Target, a Tse2 ADP-ribosyltransferase toxin domain-containing protein from Pseudomonadota: MAKTQTRLYRGVRKESFPDGVIVEEHAVPGVLYPSFTDSSHQTVVGGKAVTRTRPADVYPYLHGGREVIDPGRGTSLFDKTNAFGSKHWWYFSIPEGTVIPDSLRIRHTGYNETYKAEHYQIEAATLRMQLDAYKGALDNLARNAIVKRYEDAR

Starting minibinder, 85 residues: QEYEDEEEFFMEALFDMLAIAVEAGDEAAAEKFLDELLDSSADADTLLGAFEHYRRQHGSGSDEEVKQLLQERIEERERERRRRQ

In silico complex, binder last:
């Protein structure tokens, strides 16, 4: 039974969640989801349109008529809170000792010099994990973090 | 292993946009991007360190002007913060 080995933080943009939702205190569905599709937005600079495209974190693909994902990419975590400031970001805390669902793994990927924090990644534990199962497992991990917080408070 | 993630992409993109705004002489856009950078960083040291990392990777003719603008905006926010205290 795998458990987190240190306290970890998931930063999410506040704009991604409805007003009145307190992401830091609840296992809100989607708090641990990576992005699954590219996004772009356009800004006018010096009278000219400039387009930025943000690549997805994880790219689902079809296998046997079902959307699946592989290990190797996933949800970013840091061992330090507030890496991106507090104006536009919530930070969901995953305590040390949180149970990791068997279908997931958390891999240490290295030190990030920009944020001066150790980077970890939540990813599928096996090839061709169904996308809906992956989302469900991430939501279970978030719930396990809340359970661990409750246990630690006692 | 590559450490490119959504957060690093945000910072890199903002530095690119700021450099474009500076080169175009678009002061309103430059101010907007400076504020977004500052609002997306824990502190000034993190922001300046991120810029130096970006600069080593991307290098441009406007890097010194961008650095100066970052430092000036950091100082301005510090003055505003002190007035409120």

The site consists of strands and their adjoining loops. The binder's first helix runs from the target's Phe84 and Trp89, past Arg52, Thr53 and Arg54, to Thr43, Val45 and Val50. Its second helix reaches the target's Val45 and Lys87, and its third touches Tyr115. All structures and effects on binding described here are computed, not measured, and may be mistaken. Each mutant is compared with the parent sequence, the best design up to that point.

## Position 39, second helix

Asp39Tyr is expected to reduce affinity. The binder's Asp39 forms a salt bridge with the target's Lys87, whereas the mutant cannot be placed reliably on the target. Tyrosine removes the negative charge and adds bulk, and either change could be responsible.

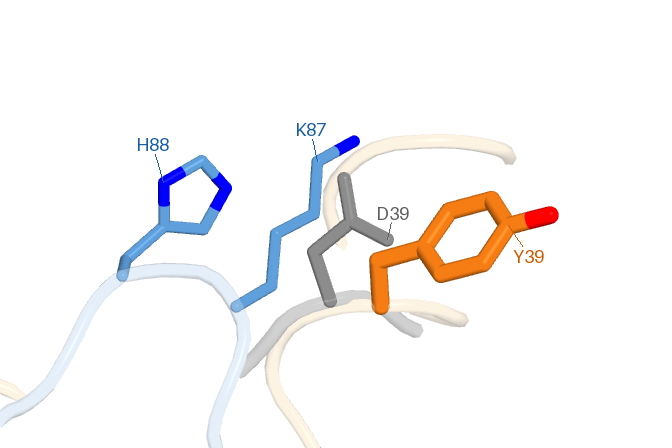
Asp39Tyr beside the target's Lys87 and His88, with the old side chain gray, the new one orange and target residues blue. The close-ups each come from a single predicted structure, whose polar contacts are dashed; only those that persist from model to model count as bonds in the text.

## Position 61, loop

With Gly61Pro, predicted affinity rises. Neither residue makes lasting contact with the target, but the binder's Ala50 and His53 now rest against the target's Thr114 and Glu113, respectively. Proline restricts a backbone that glycine leaves flexible, so it may act indirectly by stiffening the loop. The mutation enters the parent sequence.

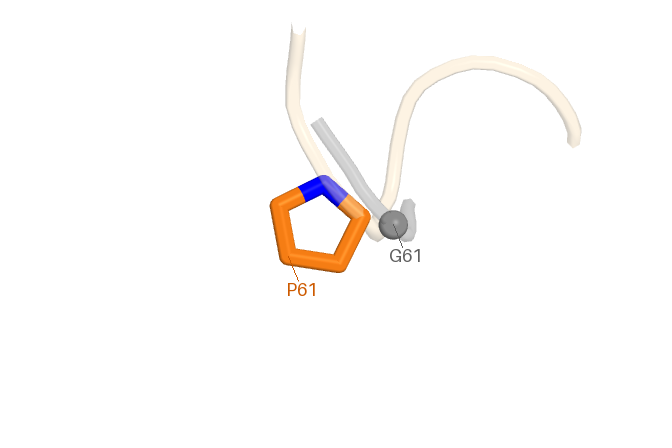
Gly61Pro, with no target residue near enough to be drawn.

## Position 9, first helix

Predicted binding is weaker for Phe9Tyr. Phenylalanine touches the target's Pro55; tyrosine also reaches Thr53 and Arg54 and hydrogen-bonds to the Thr53 backbone. However, the binder's Ala50 and His53 lose their new contacts, which may outweigh the local gain.

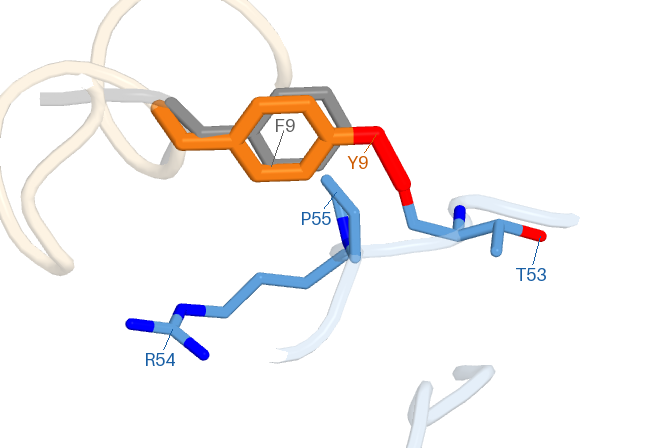
Phe9Tyr with the target's Thr53, Arg54 and Pro55.

## Position 4, N-terminal loop

Glu4Phe lowers predicted affinity. Glutamate only grazes the target's His119, and phenylalanine only grazes Ser76, so the ring apparently finds no surface to bury itself against. Elsewhere, the binder's Asp16 gains a salt bridge to the target's Arg52, while its Ala29 leaves the target's Val45.

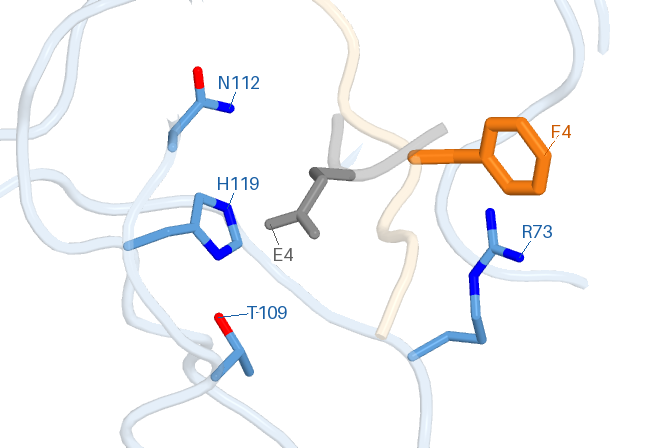
Glu4Phe with the target's Arg73, Thr109, Asn112 and His119.

## Position 9, a branched side chain

Phe9Val is expected to reduce affinity. The parent's ring rests on the target's Pro55, but no dependable binding arrangement emerges with valine. Although hydrophobic, valine is shorter and less suited to a helix, so it may fail to reach this surface.

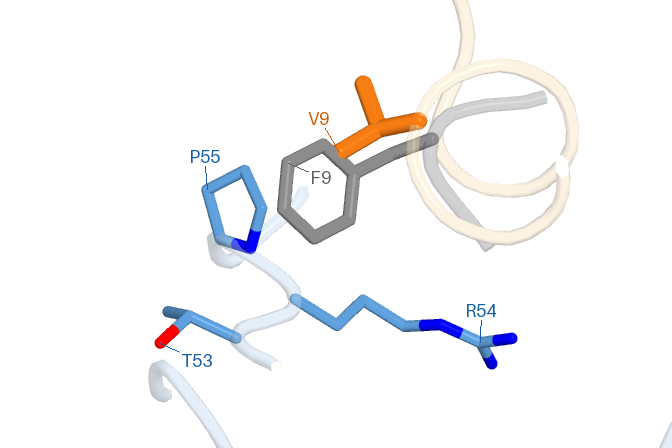
Phe9Val near the target's Thr53, Arg54 and Pro55.

## Position 40, second helix

Ser40Asn is expected to enhance affinity. Serine merely brushes the target's Ala83, Phe84 and Gly85, while asparagine hydrogen-bonds to its Arg13 and Trp89. The longer amide plausibly reaches donors that serine cannot. The mutation is carried forward, even though the binder's Arg77 now approaches the target's similarly charged Lys87.

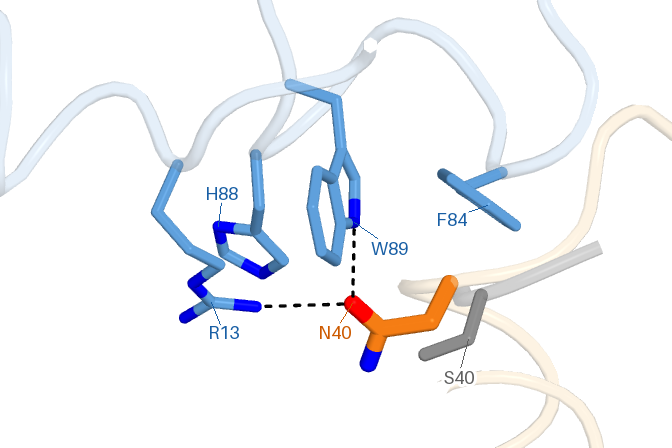
Ser40Asn with the target's Arg13, Phe84, His88 and Trp89.

## Position 9, an amide

Predicted affinity falls with Phe9Asn. In the current parent sequence, phenylalanine lies across the target's Thr53, Arg54 and Pro55, whereas asparagine keeps no consistent contact. The binder's Glu8, Phe10 and Ala13 also lose interactions, suggesting that a large ring helps seat this whole stretch of helix.

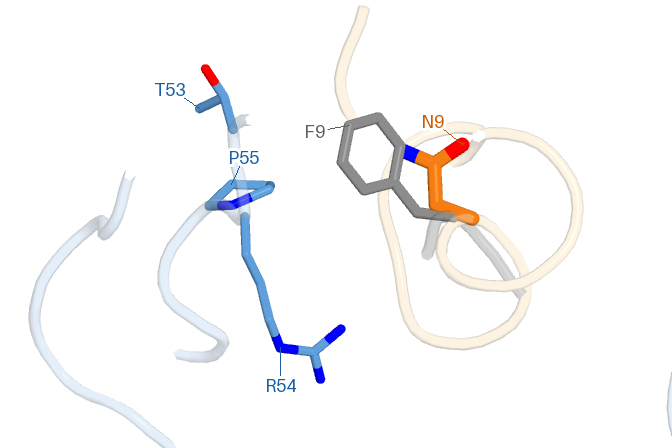
Phe9Asn beside the target's Thr53, Arg54 and Pro55.

## Position 13, first helix

For Ala13Val, predicted binding is weaker. Both side chains lie against the target's Arg52. Some contacts appear elsewhere, including a salt bridge from the binder's Asp16 to that arginine, but the binder's Asp5, Glu8 and Phe10 lose their respective contacts with the target's His119, Asn112 and Arg54. The added bulk may nudge the helix out of place.

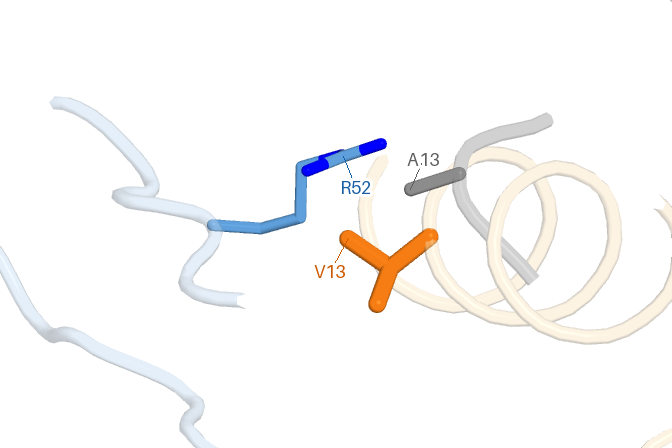
Ala13Val next to the target's Arg52.

## Position 41, loop

Ser41Asp causes a large fall in predicted affinity. Serine sits at the edge of contact with the target's Phe84 and Gly85, and with aspartate the binder's placement becomes uncertain. A carboxylate may be poorly accommodated beside an aromatic ring and loop backbone, even with the target's Lys87 nearby.

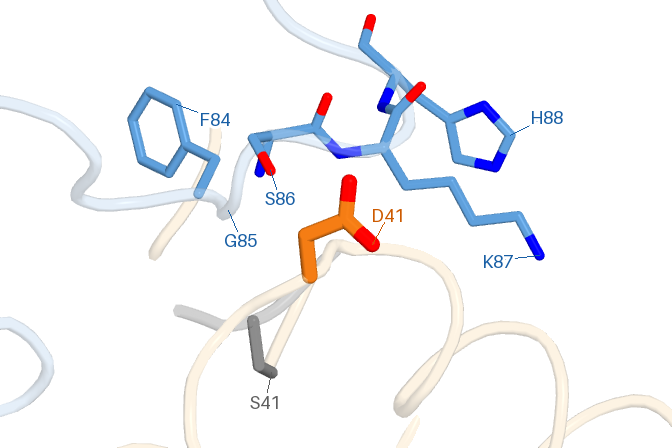
Ser41Asp, superimposed on the parent's pose, with the target's Phe84, Gly85, Ser86, Lys87 and His88.

## Position 7, first helix

Predicted binding is much stronger with Glu7His. Glutamate contacts the target's Phe84 and Tyr115, with a backbone hydrogen bond to the latter. Histidine touches both, hydrogen-bonds to Tyr115 and adds Trp89. A polar ring probably suits this aromatic cluster better than a negative charge does.

The binder's N-terminal contacts also rearrange. Glu2 gains a salt bridge to the target's Arg73, Glu4 replaces Glu8 as the hydrogen-bond partner of the target's Asn112, and Glu6 no longer lies close to the target's acidic Asp57. His7 joins the parent sequence.

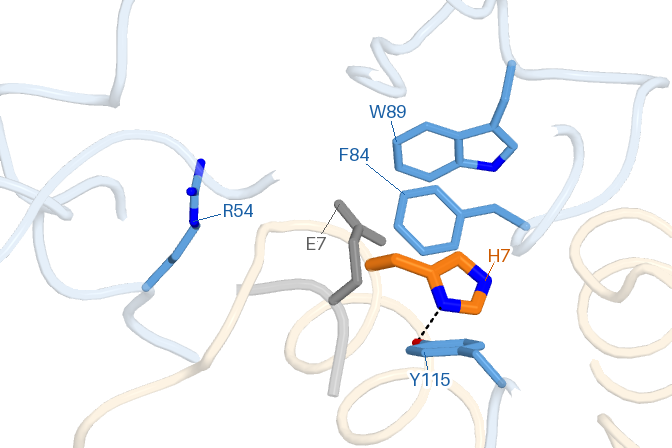
Glu7His among the target's Arg54, Phe84, Trp89 and Tyr115.

## Position 9, tyrosine in the current parent

Phe9Tyr now leaves predicted affinity essentially unchanged, and phenylalanine stays. Both rings cover the target's Arg52, Thr53 and Arg54, although tyrosine gives up His41. The contrast with the earlier result suggests that tolerance of the hydroxyl depends on the rest of the binder.

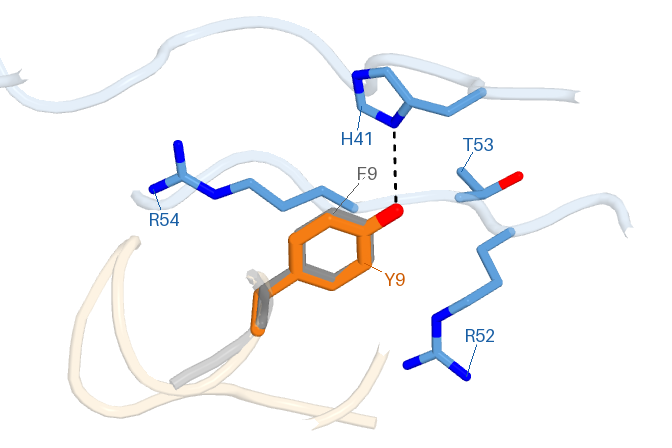
Phe9Tyr with the target's His41, Arg52, Thr53 and Arg54.

## Position 49, third helix

Gly49Ala makes little difference to predicted binding and is not retained. The added methyl turns a marginal approach to the target's Thr114 into direct contact, but the surface gained is probably too small to matter.

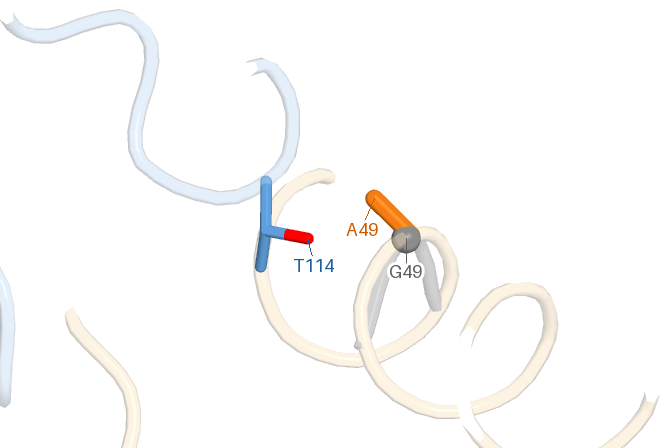
Gly49Ala beside the target's Thr114.

## Position 46, third helix

Predicted affinity holds about level with Thr46Ile, so threonine remains. Isoleucine keeps the contact with the target's Tyr115 and extends to Ala83. Changes elsewhere may cancel out: the binder's Phe10 gains the target's Arg13 and Trp89, for example, while its Glu2 loses the salt bridge to the target's Arg73.

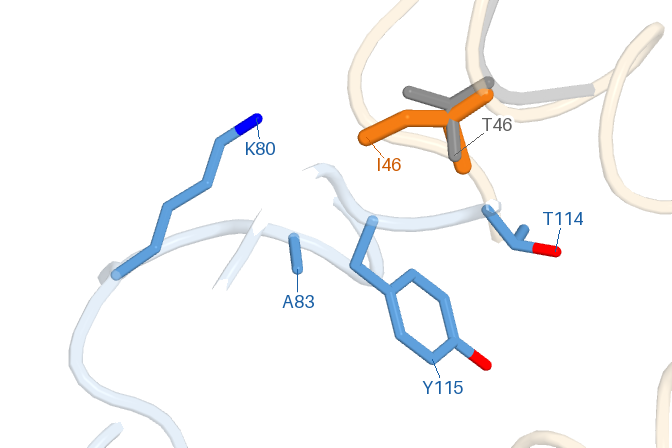
Thr46Ile with the target's Lys80, Ala83, Thr114 and Tyr115.

## Position 20, first helix

Ile20Val is expected to reduce affinity. Isoleucine fits against the target's Val45 and Val50, whereas valine only skims Thr43, Val44 and Val45. One carbon fewer seems enough to loosen this hydrophobic patch. The binder's Glu2 also parts from the target's Arg73.

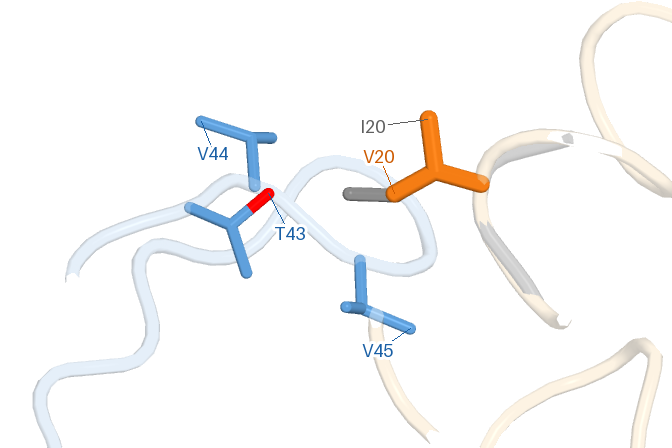
Ile20Val, with the parent superimposed on the mutant's pose, near the target's Thr43, Val44 and Val45.

## Position 21, first helix

With Ala21Pro, predicted affinity falls sharply. Alanine lightly touches the target's Val45, while proline has no persistent partner. The binder shifts on the target, and its distant Glu2 and Tyr3 lose contacts. Proline lacks the backbone NH needed for helical hydrogen bonding, so it probably distorts the helix carrying much of the interface.

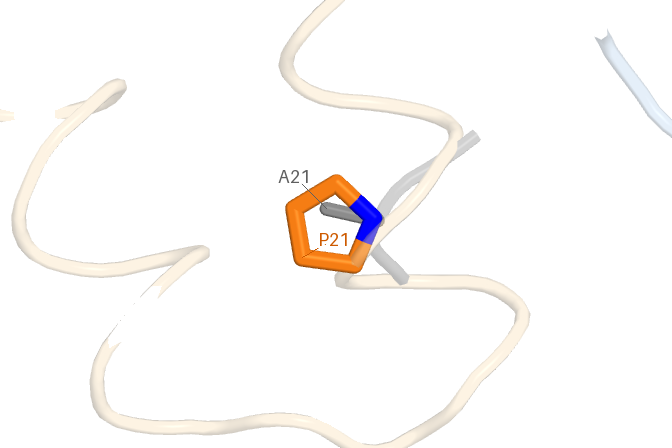
Ala21Pro, with the parent superimposed on the mutant's pose and no target residue close enough to show.

## Position 4, a flexible hydrophobe

Predicted binding is weaker for Glu4Met. Glutamate now hydrogen-bonds to the target's Asn112 and lies against His119, and methionine maintains neither interaction. The binder's Glu2 also loses its salt bridge to the target's Arg73. Together with the phenylalanine mutant, this suggests that the position suits a polar residue.

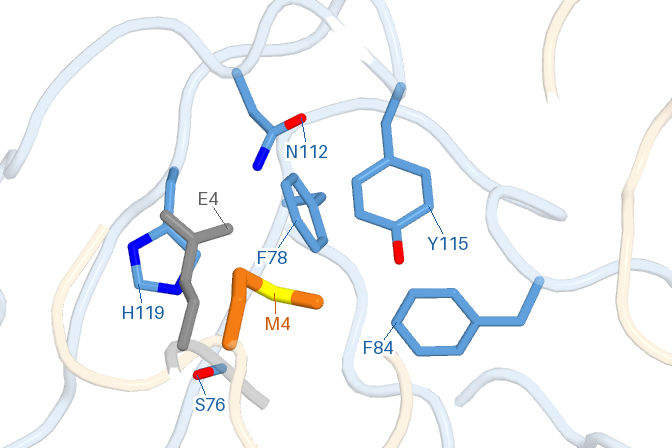
Glu4Met with the target's Ser76, Phe78, Phe84, Asn112, Tyr115 and His119.

## The final design and the target's preferences

The best design carries Glu7His + Ser40Asn + Gly61Pro. Its predicted binding is much stronger than that of the starting design, and its interface is modelled with confidence.

Final sequence: QEYEDEHEFFMEALFDMLAIAVEAGDEAAAEKFLDELLDNSADADTLLGAFEHYRRQHGSPSDEEVKQLLQERIEERERERRRRQ

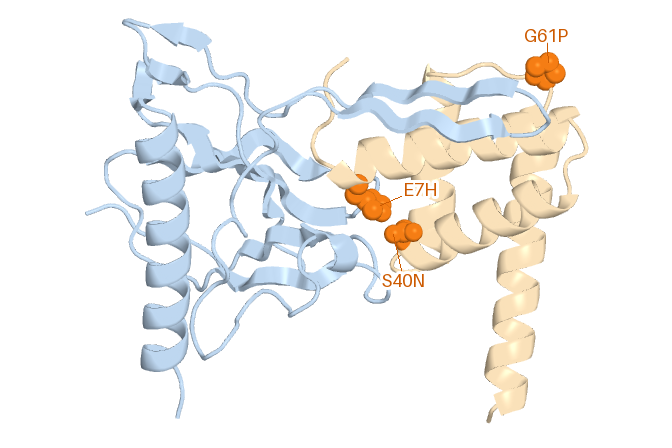
The final complex, with the target pale blue, the binder pale orange and the side chains that differ from the start shown as orange spheres.

The predictions favor a binder whose first helix carries most of the interface. It should offer histidine at position 7 to the target's Phe84, Trp89 and Tyr115, an aromatic ring at 9 to the surface from Arg52 to Arg54, and a hydrophobe as long as isoleucine at 20 to Val45 and Val50. Around this helix, they favor glutamate at 4 for the target's Asn112, aspartate at 39 for Lys87 and asparagine at 40 for Trp89. Proline is favored at loop position 61, away from the target.

The predictions argue against hydrophobic replacements at binder positions 4 and 39, smaller side chains at 9 and 20, valine in place of alanine at 13, aspartate at 41 and proline within the first helix. Extra nonpolar contact from positions 46 and 49 brings no clear predicted benefit.